# Side-chain swaps in a minibinder against DNA polymerase III subunit chi

The target was the chi subunit of DNA polymerase III from Neisseriales, part of the machinery that copies the bacterial chromosome.

Target sequence: MTQIDFYHHVADPAGFACRLAATVIRHGERLTVLLADEAALAGFDTRLWSFPPQGFVPHVRLDDPLAAETPVLLTTALPATPVTGVLLNLSLGEPANFTAYPRILEIVGEDDAQLARARDVARAYKRAGLDTTYHDMAGR

The starting design was a helical minibinder of 83 residues: QSEENVRLMAKILAQKVNKAKSDEEIIEHVDHLAFQLRNLTAEYALIGYEVFKEYVKPSKLVNKLLDELEAMVEEMEKEEEAQ

Folding the sequences together gives this model.
Amino acid sequence: MTQIDFYHHVADPAGFACRLAATVIRHGERLTVLLADEAALAGFDTRLWSFPPQGFVPHVRLDDPLAAETPVLLTTALPATPVTGVLLNLSLGEPANFTAYPRILEIVGEDDAQLARARDVARAYKRAGLDTTYHDMAGR
Amino acid sequence: QSEENVRLMAKILAQKVNKAKSDEEIIEHVDHLAFQLRNLTAEYALIGYEVFKEYVKPSKLVNKLLDELEAMVEEMEKEEEAQ
Repeated sequence: MTQIDFYHHVADPAGFACRLAATVIRHGERLTVLLADEAALAGFDTRLWSFPPQGFVPHVRLDDPLAAETPVLLTTALPATPVTGVLLNLSLGEPANFTAYPRILEIVGEDDAQLARARDVARAYKRAGLDTTYHDMAGR
Repeated sequence: QSEENVRLMAKILAQKVNKAKSDEEIIEHVDHLAFQLRNLTAEYALIGYEVFKEYVKPSKLVNKLLDELEAMVEEMEKEEEAQ
């Protein structure tokens, strides 16, 4: 059964996403990051290369020749055959075929648009019968 | 963290340099490598430098940047020995 983790009250979603990526690979897992569009992907890619020294995060696009060897993969579209490992959803809605993934991470910033998006995404997960766990990141 | 991840990072950045379409892009990718290596032990920084050197295509600019990276790693080694 897919596990959904919401990290909410996040002041800096992009920075927090970098910290999550570092944590996931430190635990020996693979992470696929779904981004809304090519501009968002480019921005997050750059942020990961200049991320503070708490860890470095090898990453390539999902279609890169090195993807099979690389712990963090970036994409704007999920393939028909689900990728293995953890999925970090930084796109505008719930991921396609999301019940095929063992674990999905969601980040909720503080503005009204992000709150509205999060409610819609959480509703989709609830309609699919999935339990969600909420992690309050206020002040962190 | 692991030697494997250091080697992979260096290989990824070498391939980005090899595909770069301008000197500015080359410098940017090498700056990312230097930033990442500076946050490792000198031993792991040397490994990353050697892997990058192995996979990157030589050119006048790349060779100059390799000299600068080597000097950075040598300074890291000196700093660790002084502690």

The site on the target was a largely nonpolar surface formed by Trp49 on a helix, Val60 on a strand, and Phe56, Pro58 and Leu66 in loops, along with the acidic Asp45 and Glu69. The binder met it mainly with its first two helices. All structures and effects on binding described here were computed, and none was measured. Each trial changed the best design so far, and only swaps that improved on it were carried forward.

## Trial 1: glutamine for His32, phenylalanine for Leu33

The binder's second helix received glutamine in place of His32, which lay against target Trp49, and phenylalanine in place of Leu33, which had no regular partner. With both swaps made, predicted binding was comparable, and neither was kept. Gln32 still touched Trp49 and hydrogen-bonded to its backbone, while Phe33 found no partner. Binder Phe35 lost target Ser50 and Phe51, so gains and losses may have cancelled.

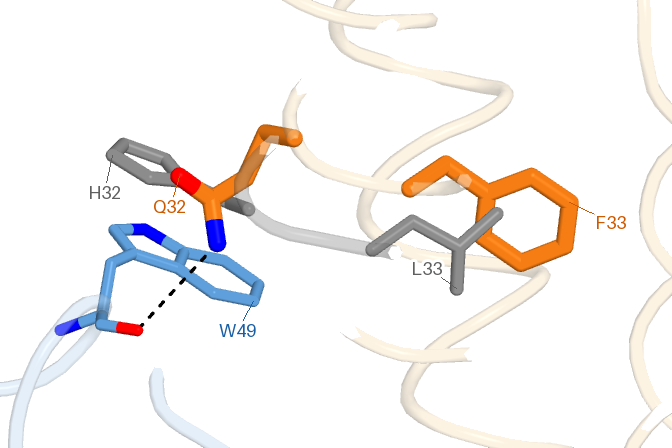
The swaps to Gln32 and Phe33 near target Trp49, with old side chains in gray, new ones in orange and target residues in blue. These views use one predicted model apiece and draw its polar contacts as dashes; the text follows the consensus of the predictions, so the two can differ.

## Trial 2: histidine for Leu8, tryptophan for Leu13

In the first helix, histidine went in place of Leu8, which touched target Pro58, Glu69 and Thr70, and tryptophan in place of Leu13, which touched target Trp49. This variant was predicted to bind far worse. Both positions kept their partners, and His8 added a hydrogen bond to Thr70, but binder His32 and Phe35 lost contacts. Either new ring could have disturbed how the helices sat.

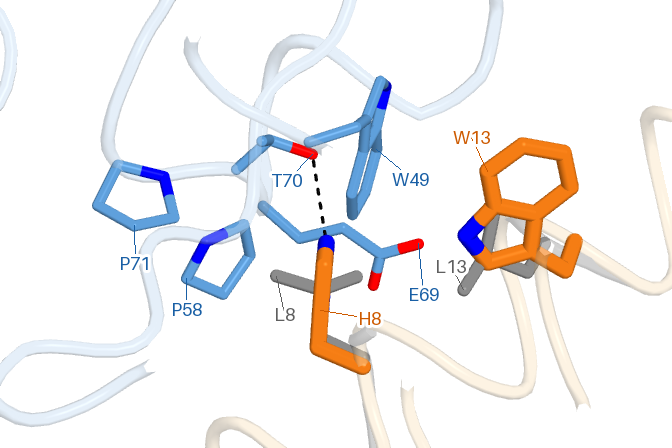
The swaps to His8 and Trp13, with target Trp49, Pro58, Glu69 and Thr70.

## Trial 3: methionine for Ile12, leucine for Asn39

Methionine in place of Ile12 was paired with leucine in place of Asn39. The isoleucine had rested on target Trp49, Pro58 and Val60, and the asparagine on target Pro53. Together the swaps severely impaired modelled binding. Met12 additionally reached target Phe56 and His59, but Leu39 let go of Pro53 and binder Met9 lost Trp49. Crowding at position 12 or the loss at 39 might have been responsible.

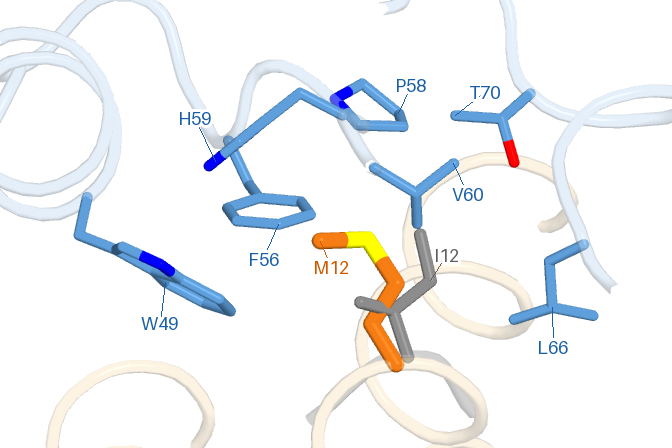
Methionine in place of Ile12, among target Trp49, Phe56, Pro58, His59 and Val60.

## Trial 4: glutamate for Tyr44

Glutamate went in place of Tyr44, a third-helix residue with no lasting target contact. The prediction amounted to a neutral change, and the tyrosine stayed. Glutamate did not engage the target either, and the interface was unaltered.

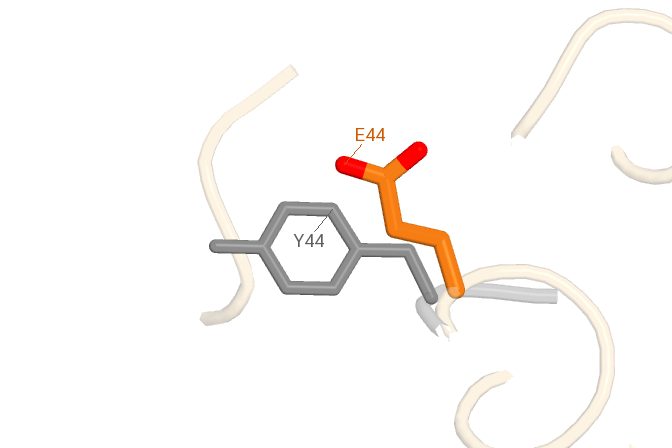
Glutamate in place of Tyr44, with no target residue near enough to draw.

## Trial 5: valine for Leu8, methionine for Ile12

Valine in place of Leu8 accompanied methionine in place of Ile12, changing two side chains that shared target Pro58. With these swaps, expected binding was poorer. Val8 kept the leucine's partners, while Met12 again spread further and binder Met9 again lost target Trp49. The repetition suggested that methionine fitted awkwardly, although the shorter valine could also have contributed.

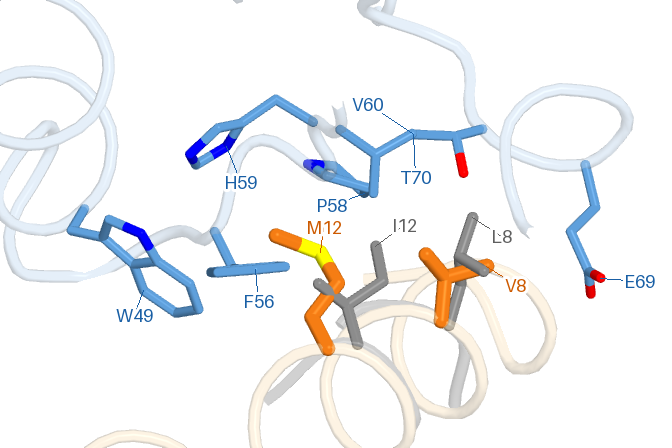
The swaps to Val8 and Met12, with target Trp49, Pro58, Val60 and Glu69.

## Trial 6: isoleucine for Val6, tyrosine for Gln15

The first helix took isoleucine in place of Val6, which touched target Phe56, and tyrosine in place of Gln15, which touched target Leu66. The variant was predicted to bind better and became the best design so far. Ile6 only grazed Phe56, whereas Tyr15 lay against Leu66. An aromatic ring plausibly suited that leucine better than a polar amide, but this trial did not separate the swaps.

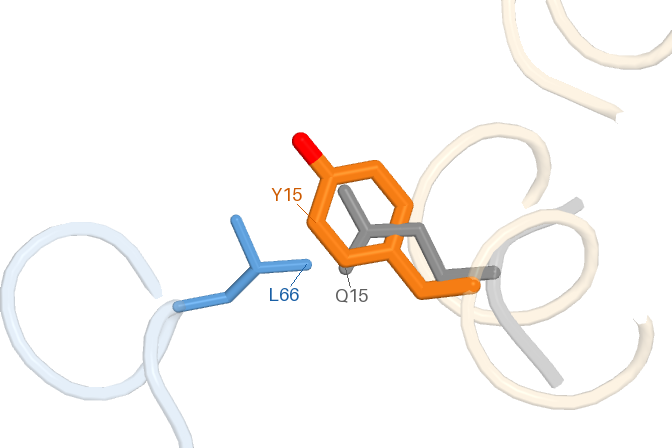
Tyrosine in place of Gln15, beside target Leu66.

## Trial 7: phenylalanine for Leu8

Phenylalanine was tried in place of Leu8, which now contacted target Pro58 and Glu69. The swap sharply weakened computed binding. The ring also reached target Thr70 and Pro71, but binder Lys11 lost both target Leu66 and its salt bridge to Glu69. The space was probably too tight for a ring, however much of the target it touched.

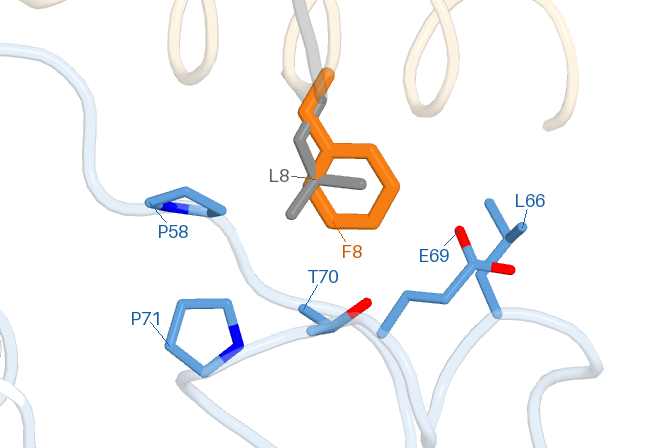
Phenylalanine in place of Leu8, with target Pro58, Leu66, Glu69, Thr70 and Pro71.

## Trial 8: tyrosine for Ile12

Tyrosine went in place of Ile12, which sat among target Trp49, Pro58, Val60 and Leu66. The predicted result was a large setback. The binder could not be placed reliably, so its new contacts were unknown. A bulky ring with a hydroxyl presumably did not fit this nonpolar spot.

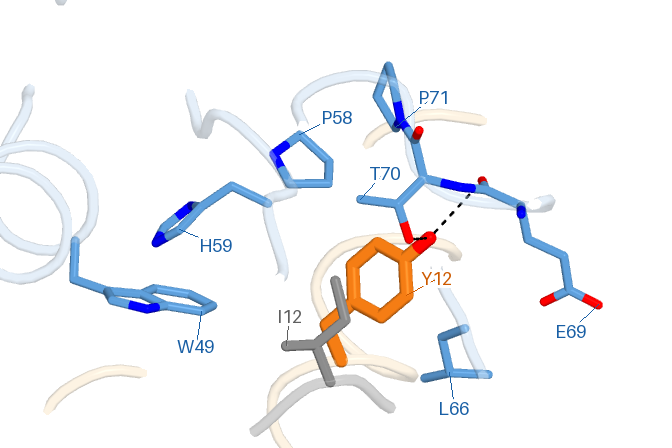
Tyrosine in place of Ile12, drawn with target Trp49, Pro58, His59 and Leu66.

## Trial 9: leucine for Tyr15

Leucine was put in place of Tyr15, the partner of target Leu66. With this swap, modelled binding was comparable, and tyrosine was retained. Leu15 only brushed Leu66, and binder Lys11 lost its salt bridge to target Glu69, suggesting that neither the ring nor that bridge was essential.

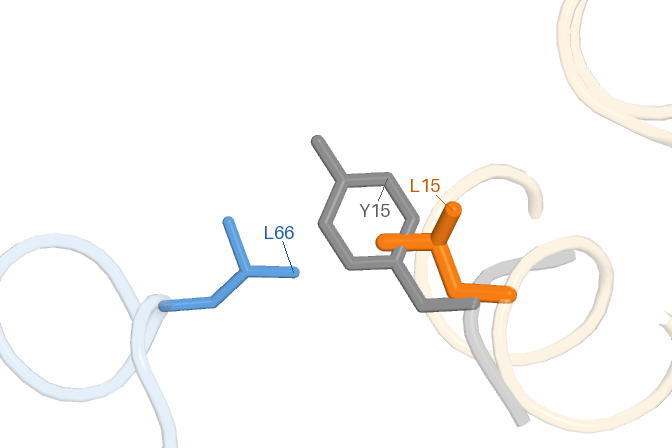
Leucine in place of Tyr15, next to target Leu66.

## Trial 10: serine for Met9

Serine went in place of Met9, which stretched from the first helix across target Trp49, Phe56 and Pro58. The serine variant was expected to bind better and was carried forward. Ser9 touched only Trp49, and binder Gln36 now also packed against that tryptophan. Removing a long side chain may have relieved crowding and let its neighbours settle.

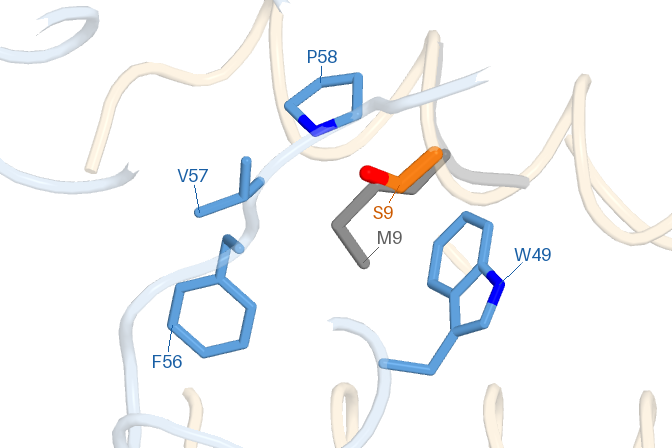
Serine in place of Met9, with target Trp49, Phe56, Val57 and Pro58.

## Trial 11: methionine for Lys16

Methionine was tried in place of Lys16, a first-helix residue that formed a salt bridge with target Asp45 and leaned on target Trp49. It made little difference to predicted binding and was dropped. Met16 kept only the Trp49 contact, so either the bridge was worth little or nonpolar packing made up for it.

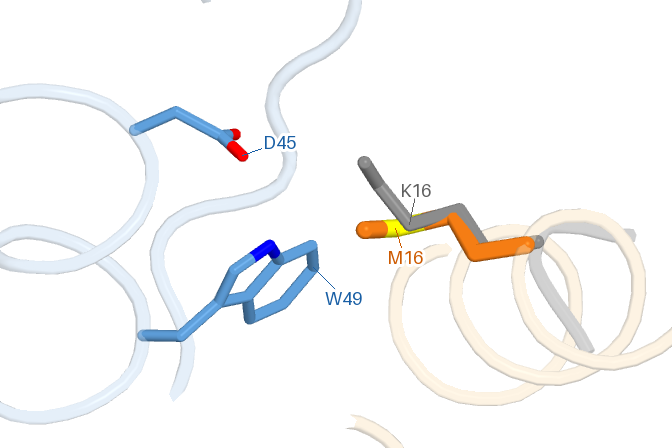
Methionine in place of Lys16, near target Asp45 and Trp49.

## Trial 12: glutamate for Asp67

The fourth helix received glutamate in place of Asp67, which had no stable contact with the target. This was computed to be a neutral change and was not kept. Glu67 preserved the charge and stayed off the interface, which probably explained the indifference.

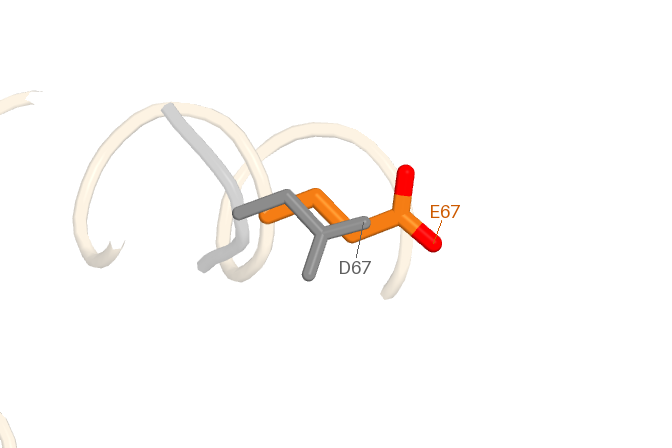
Glutamate in place of Asp67, with no target residue within drawing range.

## Trial 13: tryptophan for Gln1, leucine for Lys16

Tryptophan in place of Gln1 came with leucine in place of Lys16. The terminal glutamine had touched target Phe56 and hydrogen-bonded to the backbone of target Gly55, while the lysine engaged target Asp45 and Trp49. With both swaps, predicted binding was poorer. Trp1 kept only Phe56, and Leu16 hardly reached Trp49. Giving up both polar links without much packing in return may have been the cost.

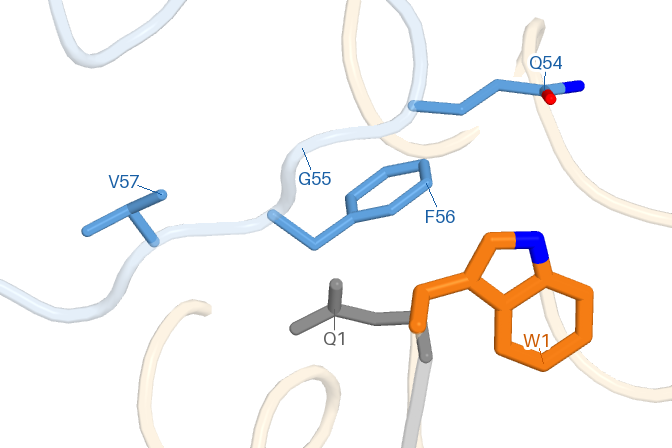
Tryptophan in place of Gln1, by target Gln54, Gly55, Phe56 and Val57.

## Trial 14: valine for Gln1, glutamine for Leu13

Valine went in place of Gln1, beside target Gly55 and Phe56, and glutamine in place of Leu13, against target Trp49. This variant was modelled as binding far worse. Val1 retained Phe56 but lost the hydrogen bond to Gly55, and Gln13 still met Trp49. A polar amide was probably a poor cover for that ring, though the swaps were not tested apart.

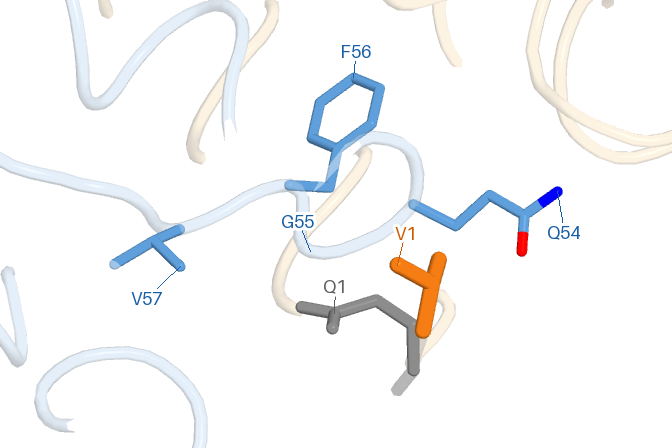
Valine in place of Gln1, with target Gly55 and Phe56.

## Trial 15: methionine for Leu13, alanine for Lys19

The first helix took methionine in place of Leu13, on target Trp49, and alanine in place of Lys19, which skimmed target Pro65. The pair impaired expected binding. Met13 stayed on Trp49, and Ala19 had no consistent partner. The more flexible methionine may have packed less firmly, but a cost from losing the lysine could not be excluded.

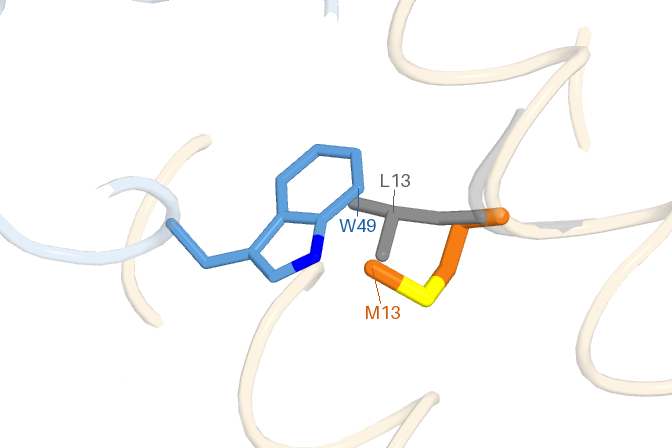
Methionine in place of Leu13, against target Trp49.

## Trial 16: isoleucine for Gln1

Isoleucine alone went in place of Gln1, the partner of target Gly55 and Phe56. The predicted effect was neutral, and glutamine remained. Ile1 held neither contact, so the terminus seemed dispensable. That pointed, indirectly, to positions 16 and 13 as the sources of the losses in trials 13 and 14.

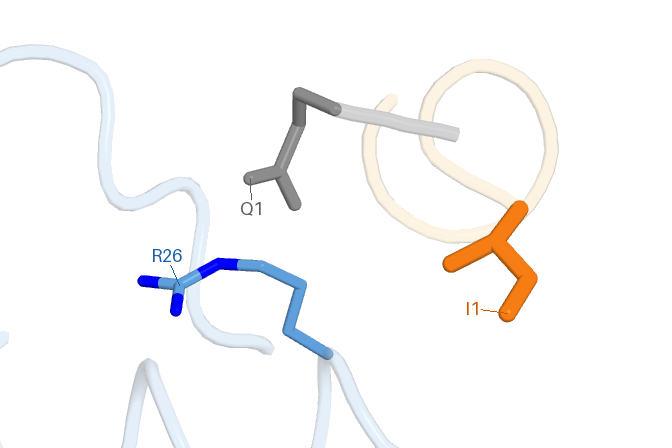
Isoleucine in place of Gln1, with target Arg26 and the old binder overlaid on the new pose.

## Trial 17: valine for Leu13

Valine was put in place of Leu13, which rested on target Trp49. With this single swap, computed binding was poorer. Val13 still touched the tryptophan, so the contacts alone did not explain the loss. Valine is shorter and less comfortable in a helix, and leucine's particular shape probably mattered.

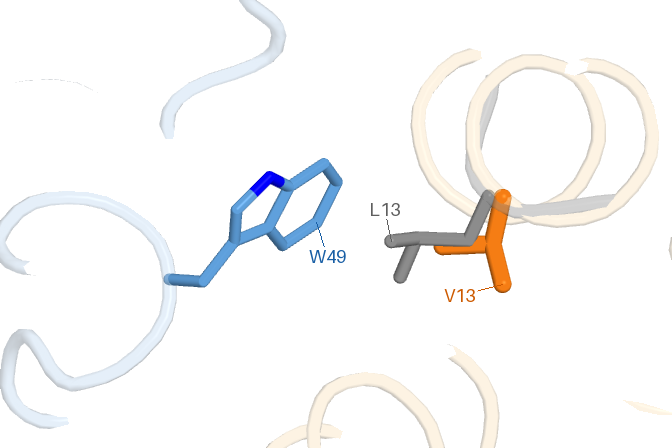
Valine in place of Leu13, beside target Trp49.

## Trial 18: glutamate for Tyr44

Glutamate was again tried in place of Tyr44, still off the interface but now in a binder carrying Ile6, Ser9 and Tyr15. The variant was predicted to bind better and was kept. Glu44 found no target partner, while binder Leu33 gained target Phe56 and binder Gln36 stopped packing on target Trp49. These shifts did not explain why a previously neutral swap helped, and any effect was presumably indirect.

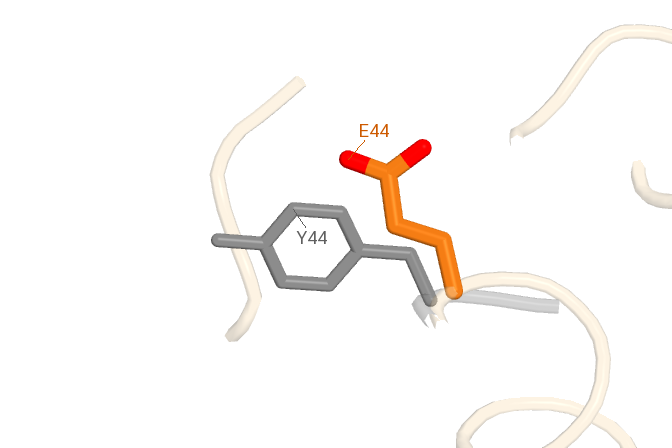
Glutamate in place of Tyr44, with no target residue close enough to show.

## Trial 19: valine for Ile6, leucine for Tyr15

Valine went in place of Ile6, on target Phe56, and leucine in place of Tyr15, on target Leu66. The swaps left modelled binding about the same and were not adopted. Both contacts persisted, binder Ser9 gained a hydrogen bond to the Phe56 backbone, and binder Lys11 lost its bridge to target Glu69. Each position apparently accepted more than one hydrophobic side chain.

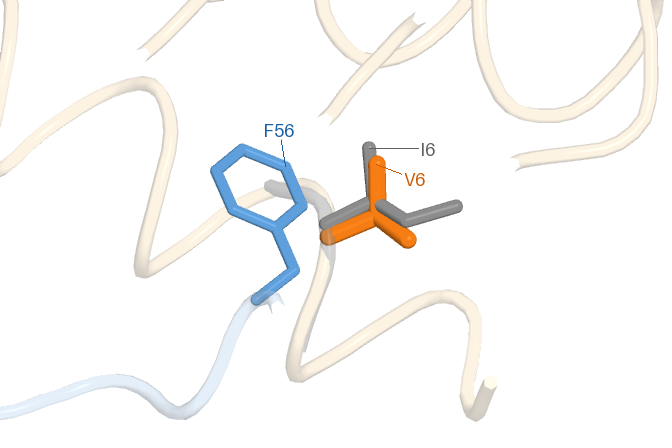
Valine in place of Ile6, against target Phe56.

## The final design and what the target wants

The best design overall came from trial 18 and was predicted to bind far better than the start, with a confidently modelled interface. It carried isoleucine in place of Val6, serine in place of Met9, tyrosine in place of Gln15 and glutamate in place of Tyr44.

Final sequence: QSEENIRLSAKILAYKVNKAKSDEEIIEHVDHLAFQLRNLTAEEALIGYEVFKEYVKPSKLVNKLLDELEAMVEEMEKEEEAQ

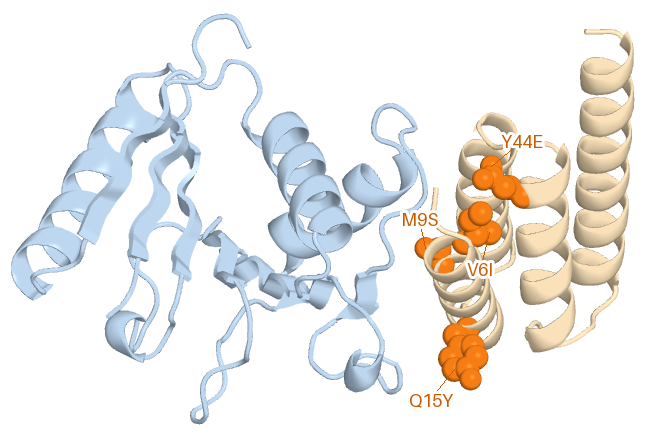
The whole final complex, with the target in pale blue, the binder in pale orange and side chains that differ from the start as orange spheres.

The predictions favored a first helix that laid medium-sized aliphatic side chains on the target: Leu8 on Pro58, Ile12 among Trp49, Pro58 and Val60, and Leu13 on Trp49. Beside them, a small serine did better than methionine at binder position 9. Valine or isoleucine served at position 6 against target Phe56, and tyrosine or leucine at 15 against target Leu66. From the second helix, binder Gln36 hydrogen-bonded to the Trp49 backbone, though its importance was never tested.

The binder's first residue and the salt bridges from its Lys11 and Lys16 appeared more negotiable, and Glu44 helped only in the later background. The predictions argued most clearly against aromatic rings at binder positions 8 and 12 and against replacing Leu13, since every variant that did so lost ground. On this surface they favored a side chain that fitted over one that merely touched more of the target.